# A nanobody against a PqqD family protein

A glutamate on a helix of the target, a PqqD family protein from Erythrobacteraceae, meets the starting nanobody through a salt bridge, a hydrogen bond and close packing. All structures and outcomes here are computed, and none has been confirmed by experiment.

Target: MTQAKEMQQIFAPADDVLMSDAGELKVLMSMQQGHFVELNATGRAIWERLDGMATLAAIAADLQDVYDIPPEQCEAEVLEFVGNLREHRLVEPRD

Starting nanobody: EVQLQASGGGLVQPGGSLRLSCAASGITVSSYAMSWYRQAPGKQREVVATIYTSGTILYQDSVEGRFTISRDMAKNTVYLQMNSLKPEDTAVYFCNARIIFIADENYWGQGTQVTVSS

Predicted structure:
Amino acid sequence: MTQAKEMQQIFAPADDVLMSDAGELKVLMSMQQGHFVELNATGRAIWERLDGMATLAAIAADLQDVYDIPPEQCEAEVLEFVGNLREHRLVEPRD
Amino acid sequence: EVQLQASGGGLVQPGGSLRLSCAASGITVSSYAMSWYRQAPGKQREVVATIYTSGTILYQDSVEGRFTISRDMAKNTVYLQMNSLKPEDTAVYFCNARIIFIADENYWGQGTQVTVSS
Repeated sequence: MTQAKEMQQIFAPADDVLMSDAGELKVLMSMQQGHFVELNATGRAIWERLDGMATLAAIAADLQDVYDIPPEQCEAEVLEFVGNLREHRLVEPRD
Repeated sequence: EVQLQASGGGLVQPGGSLRLSCAASGITVSSYAMSWYRQAPGKQREVVATIYTSGTILYQDSVEGRFTISRDMAKNTVYLQMNSLKPEDTAVYFCNARIIFIADENYWGQGTQVTVSS
């Protein structure tokens, strides 16, 4: 799958994810997997946009405006992050 | 304990080449986004090149076409091949390993000095 096609994907939180706050950090845990992930501020901002509606491209474009990140870097890092969340079964693809 | 051991710096004339090495222990380089940063005197540290876990590579505009980042999985080492060096490349170069946007997974090596002058 090319990067352009990957950026058209849509994800939402998995049904069994627990969320809690630890100060500015957000902690996610898959109840079935037992793994947890501690997100920094940018990870939290992306997580909050993974709503089953927005494409990864739309999320990356929004982050570029908010955080002044070069476009290619933003896309690569969004893909890397979502891939890691999917590997931990914290997100699921949507149509 | 995670350790990143950067080496390969030195003094070189403009137009010359150097190869930096970052040997990792305590992590597997393929599981982390691996970057080279540099810091010139009086300037902020800036990213030079990143190789992501997918194998996607990004370079700072000023070094693209001259620098090449690569990984050797067998040696658990990341390299930065620096060709056509310019005086403005003079800096301390640092190796970094991180999991993108995850807290507490961000590791730095000690720097290696690169000096480009006639």

Numbering is sequential along each chain and follows no antibody scheme. That glutamate is the target's Glu77, which shares its helix with Ala76 and Glu80. The nanobody's CDR2 loop lies against this helix, while CDR3 reaches from it to the target's strand at Val37 and Glu38. Each round edits the current lead, the best nanobody so far.

## The acidic helix and the nearby strand

Round 1. What do R98Y and D104E do to the starting design?

Prediction: They are expected to reduce affinity sharply. The binder's Arg98 forms a salt bridge with the target's Glu77 that tyrosine cannot make, and D104E keeps a negative charge where one already sits near the target's Glu38. No reliable complex emerges, so blaming the lost bridge is an inference.

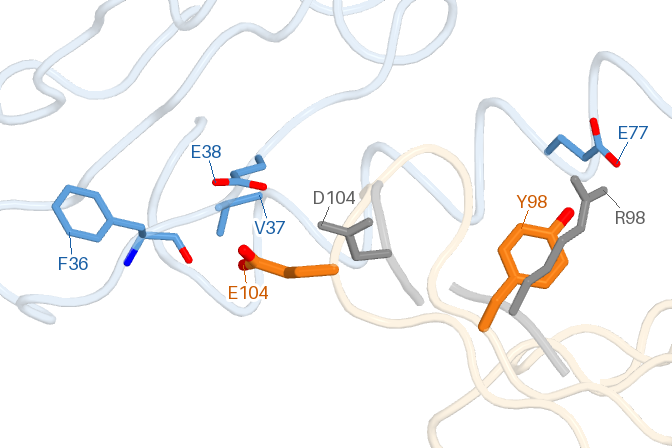
R98Y and D104E near the target's Glu38 and Glu77, with old side chains gray, new ones orange and target residues blue. Each close-up shows one of several predicted models, with close polar atoms joined by dashes; the discussion ignores those that don't recur across predictions.

Round 2. How do T53K and F101V fare?

Prediction: The pair comes out far behind. The binder's Thr53 hydrogen-bonds to the target's Glu80, and its Phe101 rests against target residues including Gly43, Ile46 and Phe81. The variant cannot be placed with confidence, so adding a positive charge near an acid evidently guarantees nothing.

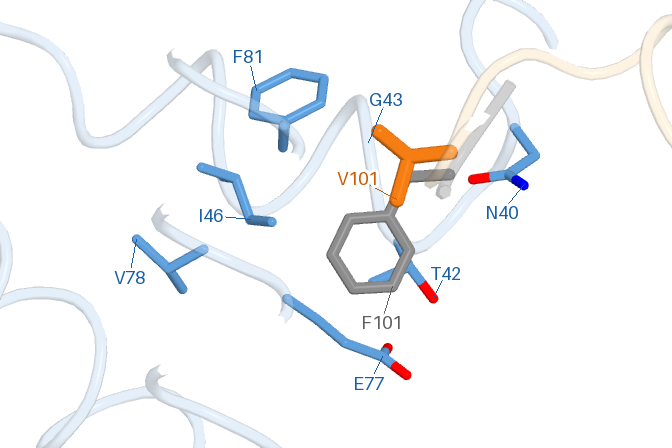
F101V among the target's Asn40, Gly43, Ile46 and Phe81.

Round 3. What follows from Y52R with I102V?

Prediction: Binding is predicted to weaken greatly. The binder's Tyr52 lies across the target's Ala76, Glu77 and Glu80 and hydrogen-bonds to Glu77, while Ile102 touches the target's Val37. The new arrangement is uncertain, but arginine may substitute poorly for the ring's packing, and valine offers less surface.

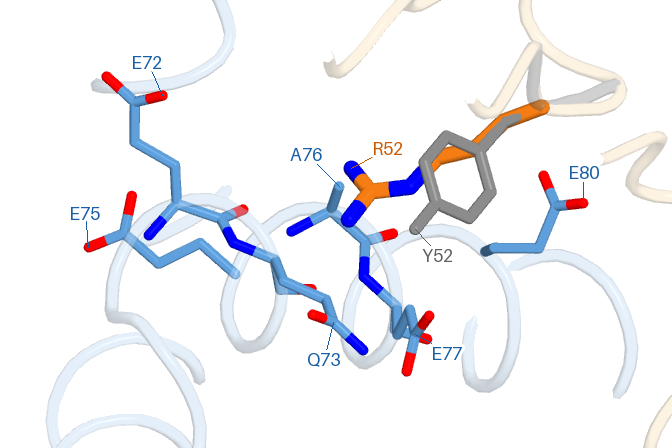
Y52R, laid onto the earlier pose, beside the target's Ala76, Glu77 and Glu80.

Round 4. What is the effect of T56G and L58W?

Prediction: This variant comes out behind. The binder's Thr56 grazes the target's Gln3 and Ala76, whereas glycine holds no lasting contact. Leu58 meets the target's Glu72 and Gln73, but tryptophan, despite its size, keeps only Gln73. Either loss could matter.

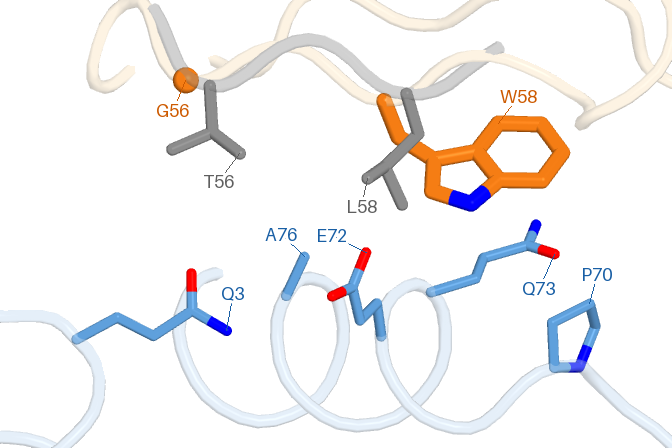
T56G and L58W with the target's Gln3, Glu72, Gln73 and Ala76.

Round 5. Where do Y52L and A103P leave the design?

Prediction: They leave it far behind, with no dependable model of the complex. Leucine cannot supply Tyr52's hydrogen bond. The binder's Ala103 pairs backbone to backbone with the target's Glu38, an arrangement that proline, rigid and lacking an amide hydrogen, could disrupt.

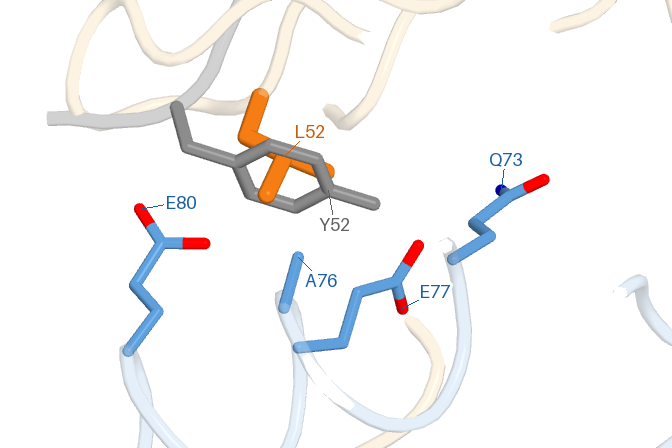
Y52L beside the target's Ala76, Glu77 and Glu80.

Round 6. What about Y52T with I102D?

Prediction: The combination is predicted to be very harmful. Threonine is probably too short to stand in for tyrosine, and aspartate puts a charge where isoleucine meets the target's nonpolar Val37. Both explanations are tentative, since the variant's position is unresolved.

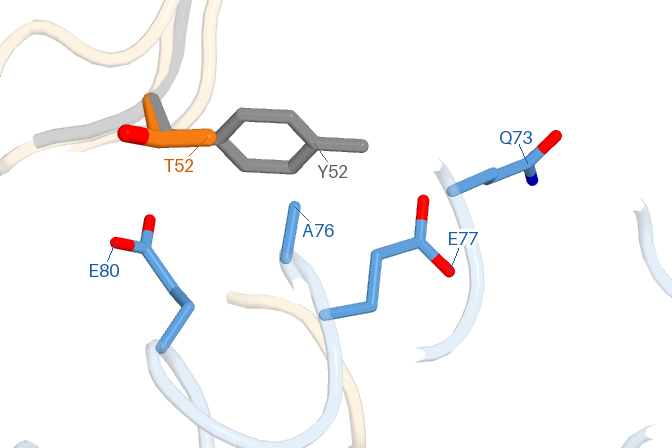
Y52T, superimposed on the earlier pose, with the target's Ala76, Glu77 and Glu80.

Round 7. How does the design respond to A33N and I100K?

Prediction: Expected affinity falls steeply. The binder's Ala33 only brushes the target's Glu80, while Ile100 nestles against Glu77 and Glu80. Glutamates have nonpolar stems, which may suit isoleucine better than lysine, though there is no trustworthy structure to check.

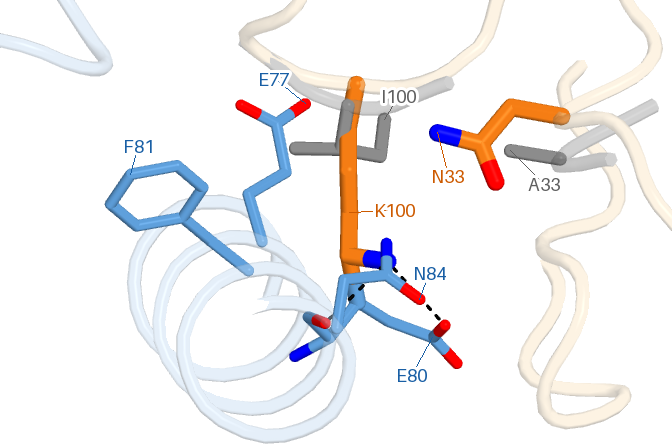
A33N and I100K near the target's Glu77, Glu80 and Phe81.

## CDR3 and its neighbours around the target's Asn40 and Asn84

Round 8. What do I99L and F101G bring?

Prediction: They are predicted to strengthen binding greatly, and both enter the current lead. Leu99 skims the target's Asn84 just as isoleucine does. Gly101 keeps the backbone hydrogen bond to the target's Asn40 but gives up all the ring's packing, and Ala103 loses the target's Leu25. These contacts do not explain the gain; perhaps glycine lets the loop settle with less strain.

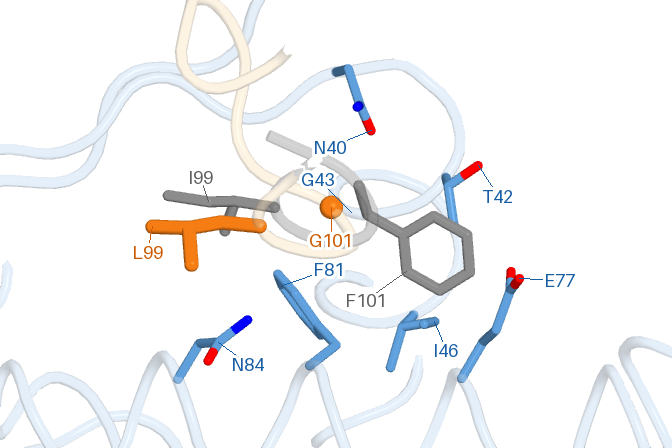
I99L and F101G with the target's Asn40, Gly43, Phe81 and Asn84.

Round 9. How do A33V and G101Q compare with the current lead?

Prediction: They fall far behind it. The contacts of Ala33 with the target's Glu80 and of Gly101 with its Asn40 give way to an uncertain complex. Both edits add bulk, so crowding at either spot is plausible.

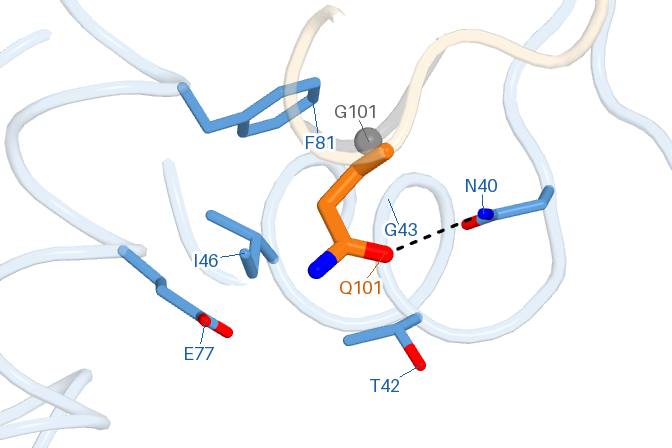
G101Q among the target's Asn40, Gly43, Ile46 and Phe81.

Round 10. What happens with Y52F and G101S?

Prediction: Much weaker binding is expected, and no clear docking arrangement remains. Phenylalanine lacks the hydroxyl that can bond to the target's Glu77, while serine may restrict the backbone that meets its Asn40. Either small change could be responsible.

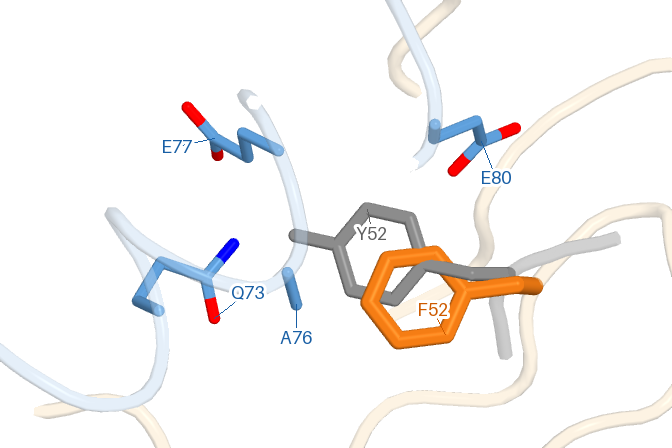
Y52F against the target's Ala76, Glu77 and Glu80.

Round 11. What results from A33Q and L99Q?

Prediction: These edits are predicted to be strongly harmful. Once light contacts, both positions now engage the target: Gln33 makes a backbone hydrogen bond to Glu80, and Gln99 leans on Asn84 and bonds to His88. The binder's Ile100 also reaches the target's Phe81. However, Arg98 loses its salt bridge to Glu77, which may outweigh these gains.

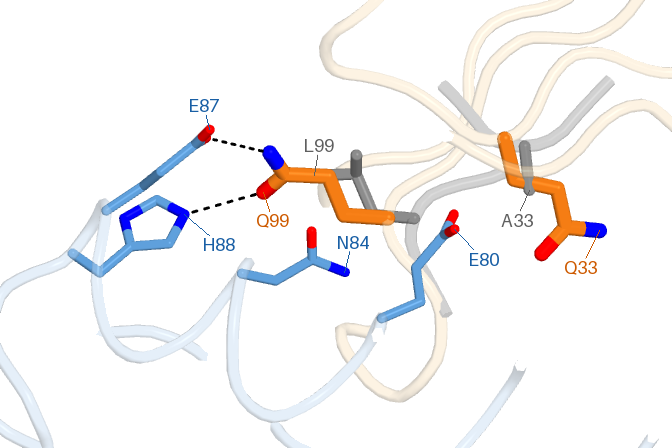
A33Q and L99Q with the target's Glu80, Asn84 and His88.

## The helix face around the target's Ala76 and Glu80

Round 12. How do S54T and T56I perform?

Prediction: They are expected to enhance affinity and are carried forward. Position 54 still grazes the target's Glu80, but Ile56 sits against its Gln3 and Ala76, which threonine hardly reaches. The binder's Ile102 also picks up the target's Phe81. Added nonpolar packing is a likely reason, though neither edit is tested alone.

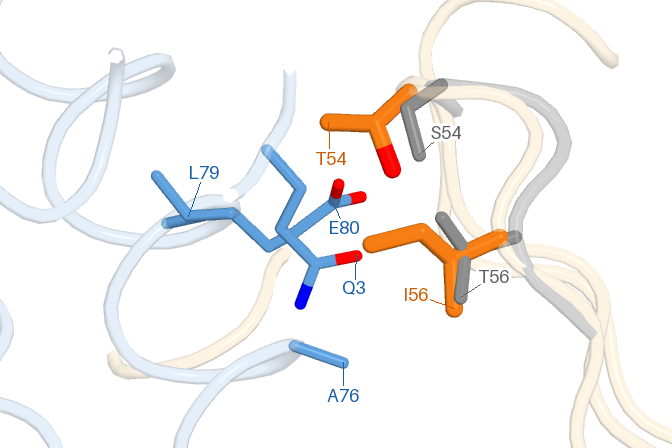
S54T and T56I near the target's Gln3, Ala76, Leu79 and Glu80.

Round 13. What changes with I100V and E105S?

Prediction: This design comes out ahead and becomes the current lead. Val100 retains the target's Glu77 and Glu80, adds a backbone hydrogen bond to Asn84, and takes over the Phe81 contact from the binder's Ile102. Ala103 now touches the target's Asn40. The smaller valine may seat the loop better. Position 105 has no lasting contact either way, but removing its charge could help near an acidic surface.

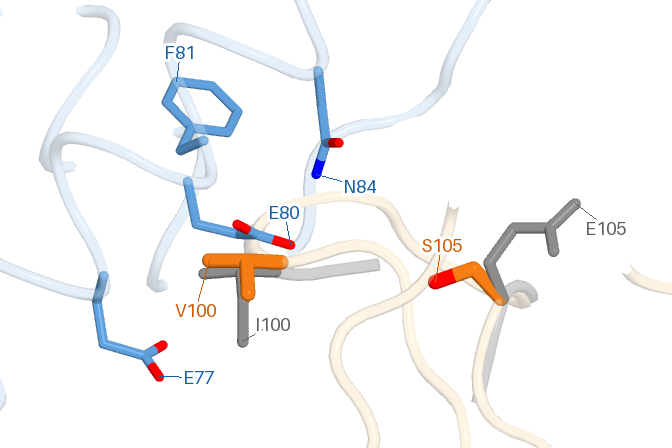
I100V and E105S with the target's Glu77, Glu80, Phe81 and Asn84.

Round 14. What do Y32K and Y52H do?

Prediction: They are predicted to weaken binding severely. Position 32 stays in faint contact with the target's Glu80. His52 leaves the target's Glu77 and bonds to Glu80 instead, while Thr53 loses a hydrogen bond to Glu80 and Val100 slips off the target's Phe81. The shorter ring seems to unsettle the surrounding network.

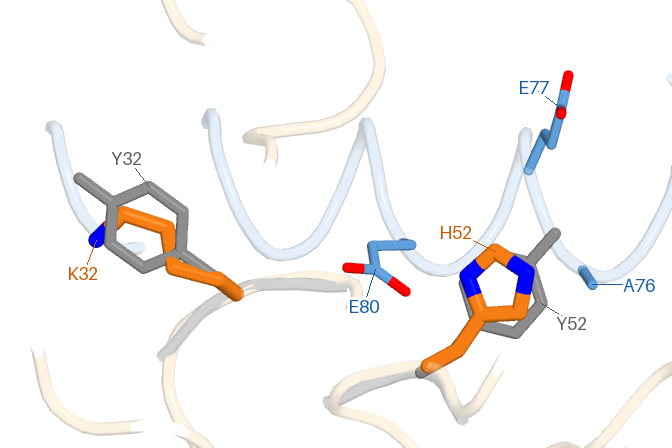
Y32K and Y52H beside the target's Ala76, Glu77 and Glu80.

Round 15. How does Y32S with Y52W turn out?

Prediction: It comes out behind. Ser32 brushes the target's Glu80 as tyrosine does, and Trp52 preserves Tyr52's contacts, hydrogen bond included, while adding the target's Gln73. The contacts offer no clear cause for the decline.

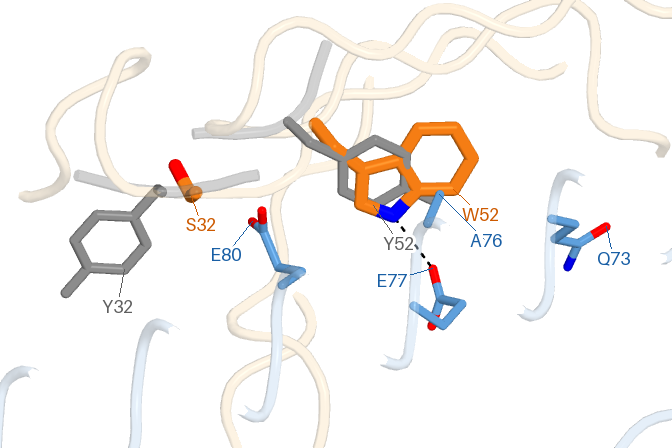
Y32S and Y52W with the target's Gln73, Ala76, Glu77 and Glu80.

Round 16. What comes of A33L and T53H?

Prediction: A large drop in affinity is expected. Leu33 and His53 meet the target's Glu80 much as alanine and threonine do. Farther off, Val100 loses its bond to the target's Asn84 and Ala103 its contact with Asn40, suggesting that the extra bulk shifts CDR3.

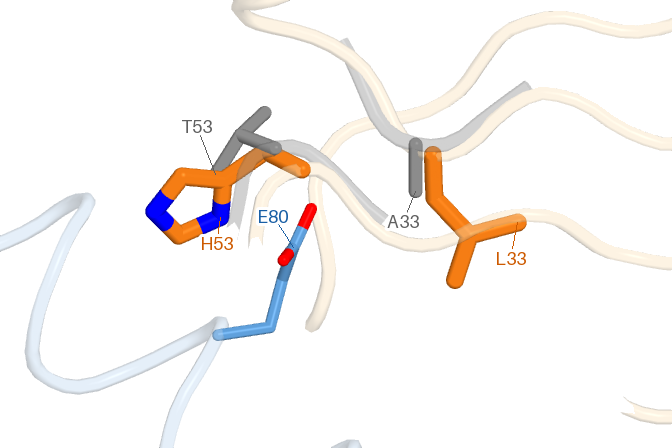
A33L and T53H next to the target's Glu80.

## The whole interface

The best design is that of round 13, carrying S54T, T56I, I99L, I100V, F101G and E105S. It comes out far ahead of the start in the prediction, with a confidently modelled interface.

Final nanobody: EVQLQASGGGLVQPGGSLRLSCAASGITVSSYAMSWYRQAPGKQREVVATIYTTGIILYQDSVEGRFTISRDMAKNTVYLQMNSLKPEDTAVYFCNARLVGIADSNYWGQGTQVTVSS

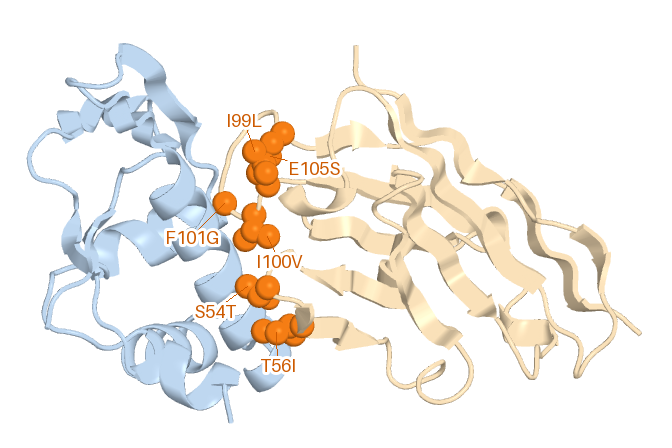
The final complex, with the target pale blue, the binder pale orange and side chains that differ from the start as orange spheres.

Because every edit comes paired, preferences at single positions remain inferences. Along the target's helix, the predictions favor tyrosine at binder position 52 and arginine at 98 to engage Glu77, with threonine at 53 hydrogen-bonding to Glu80. Aliphatic side chains complete this face: the binder's Ile56, Leu58 and compact Val100.

Toward the strand, they favor glycine at 101 and alanine at 103, whose backbones bond to the target's Asn40 and Glu38, with nonpolar Ile102 against the target's Val37.

They argue against replacing Tyr52, enlarging Ala33 or Gly101, sacrificing the Arg98 salt bridge, or adding positive charges simply because the site is acidic. Small, well-seated side chains that preserve the existing polar bonds tend to fare better than added bulk.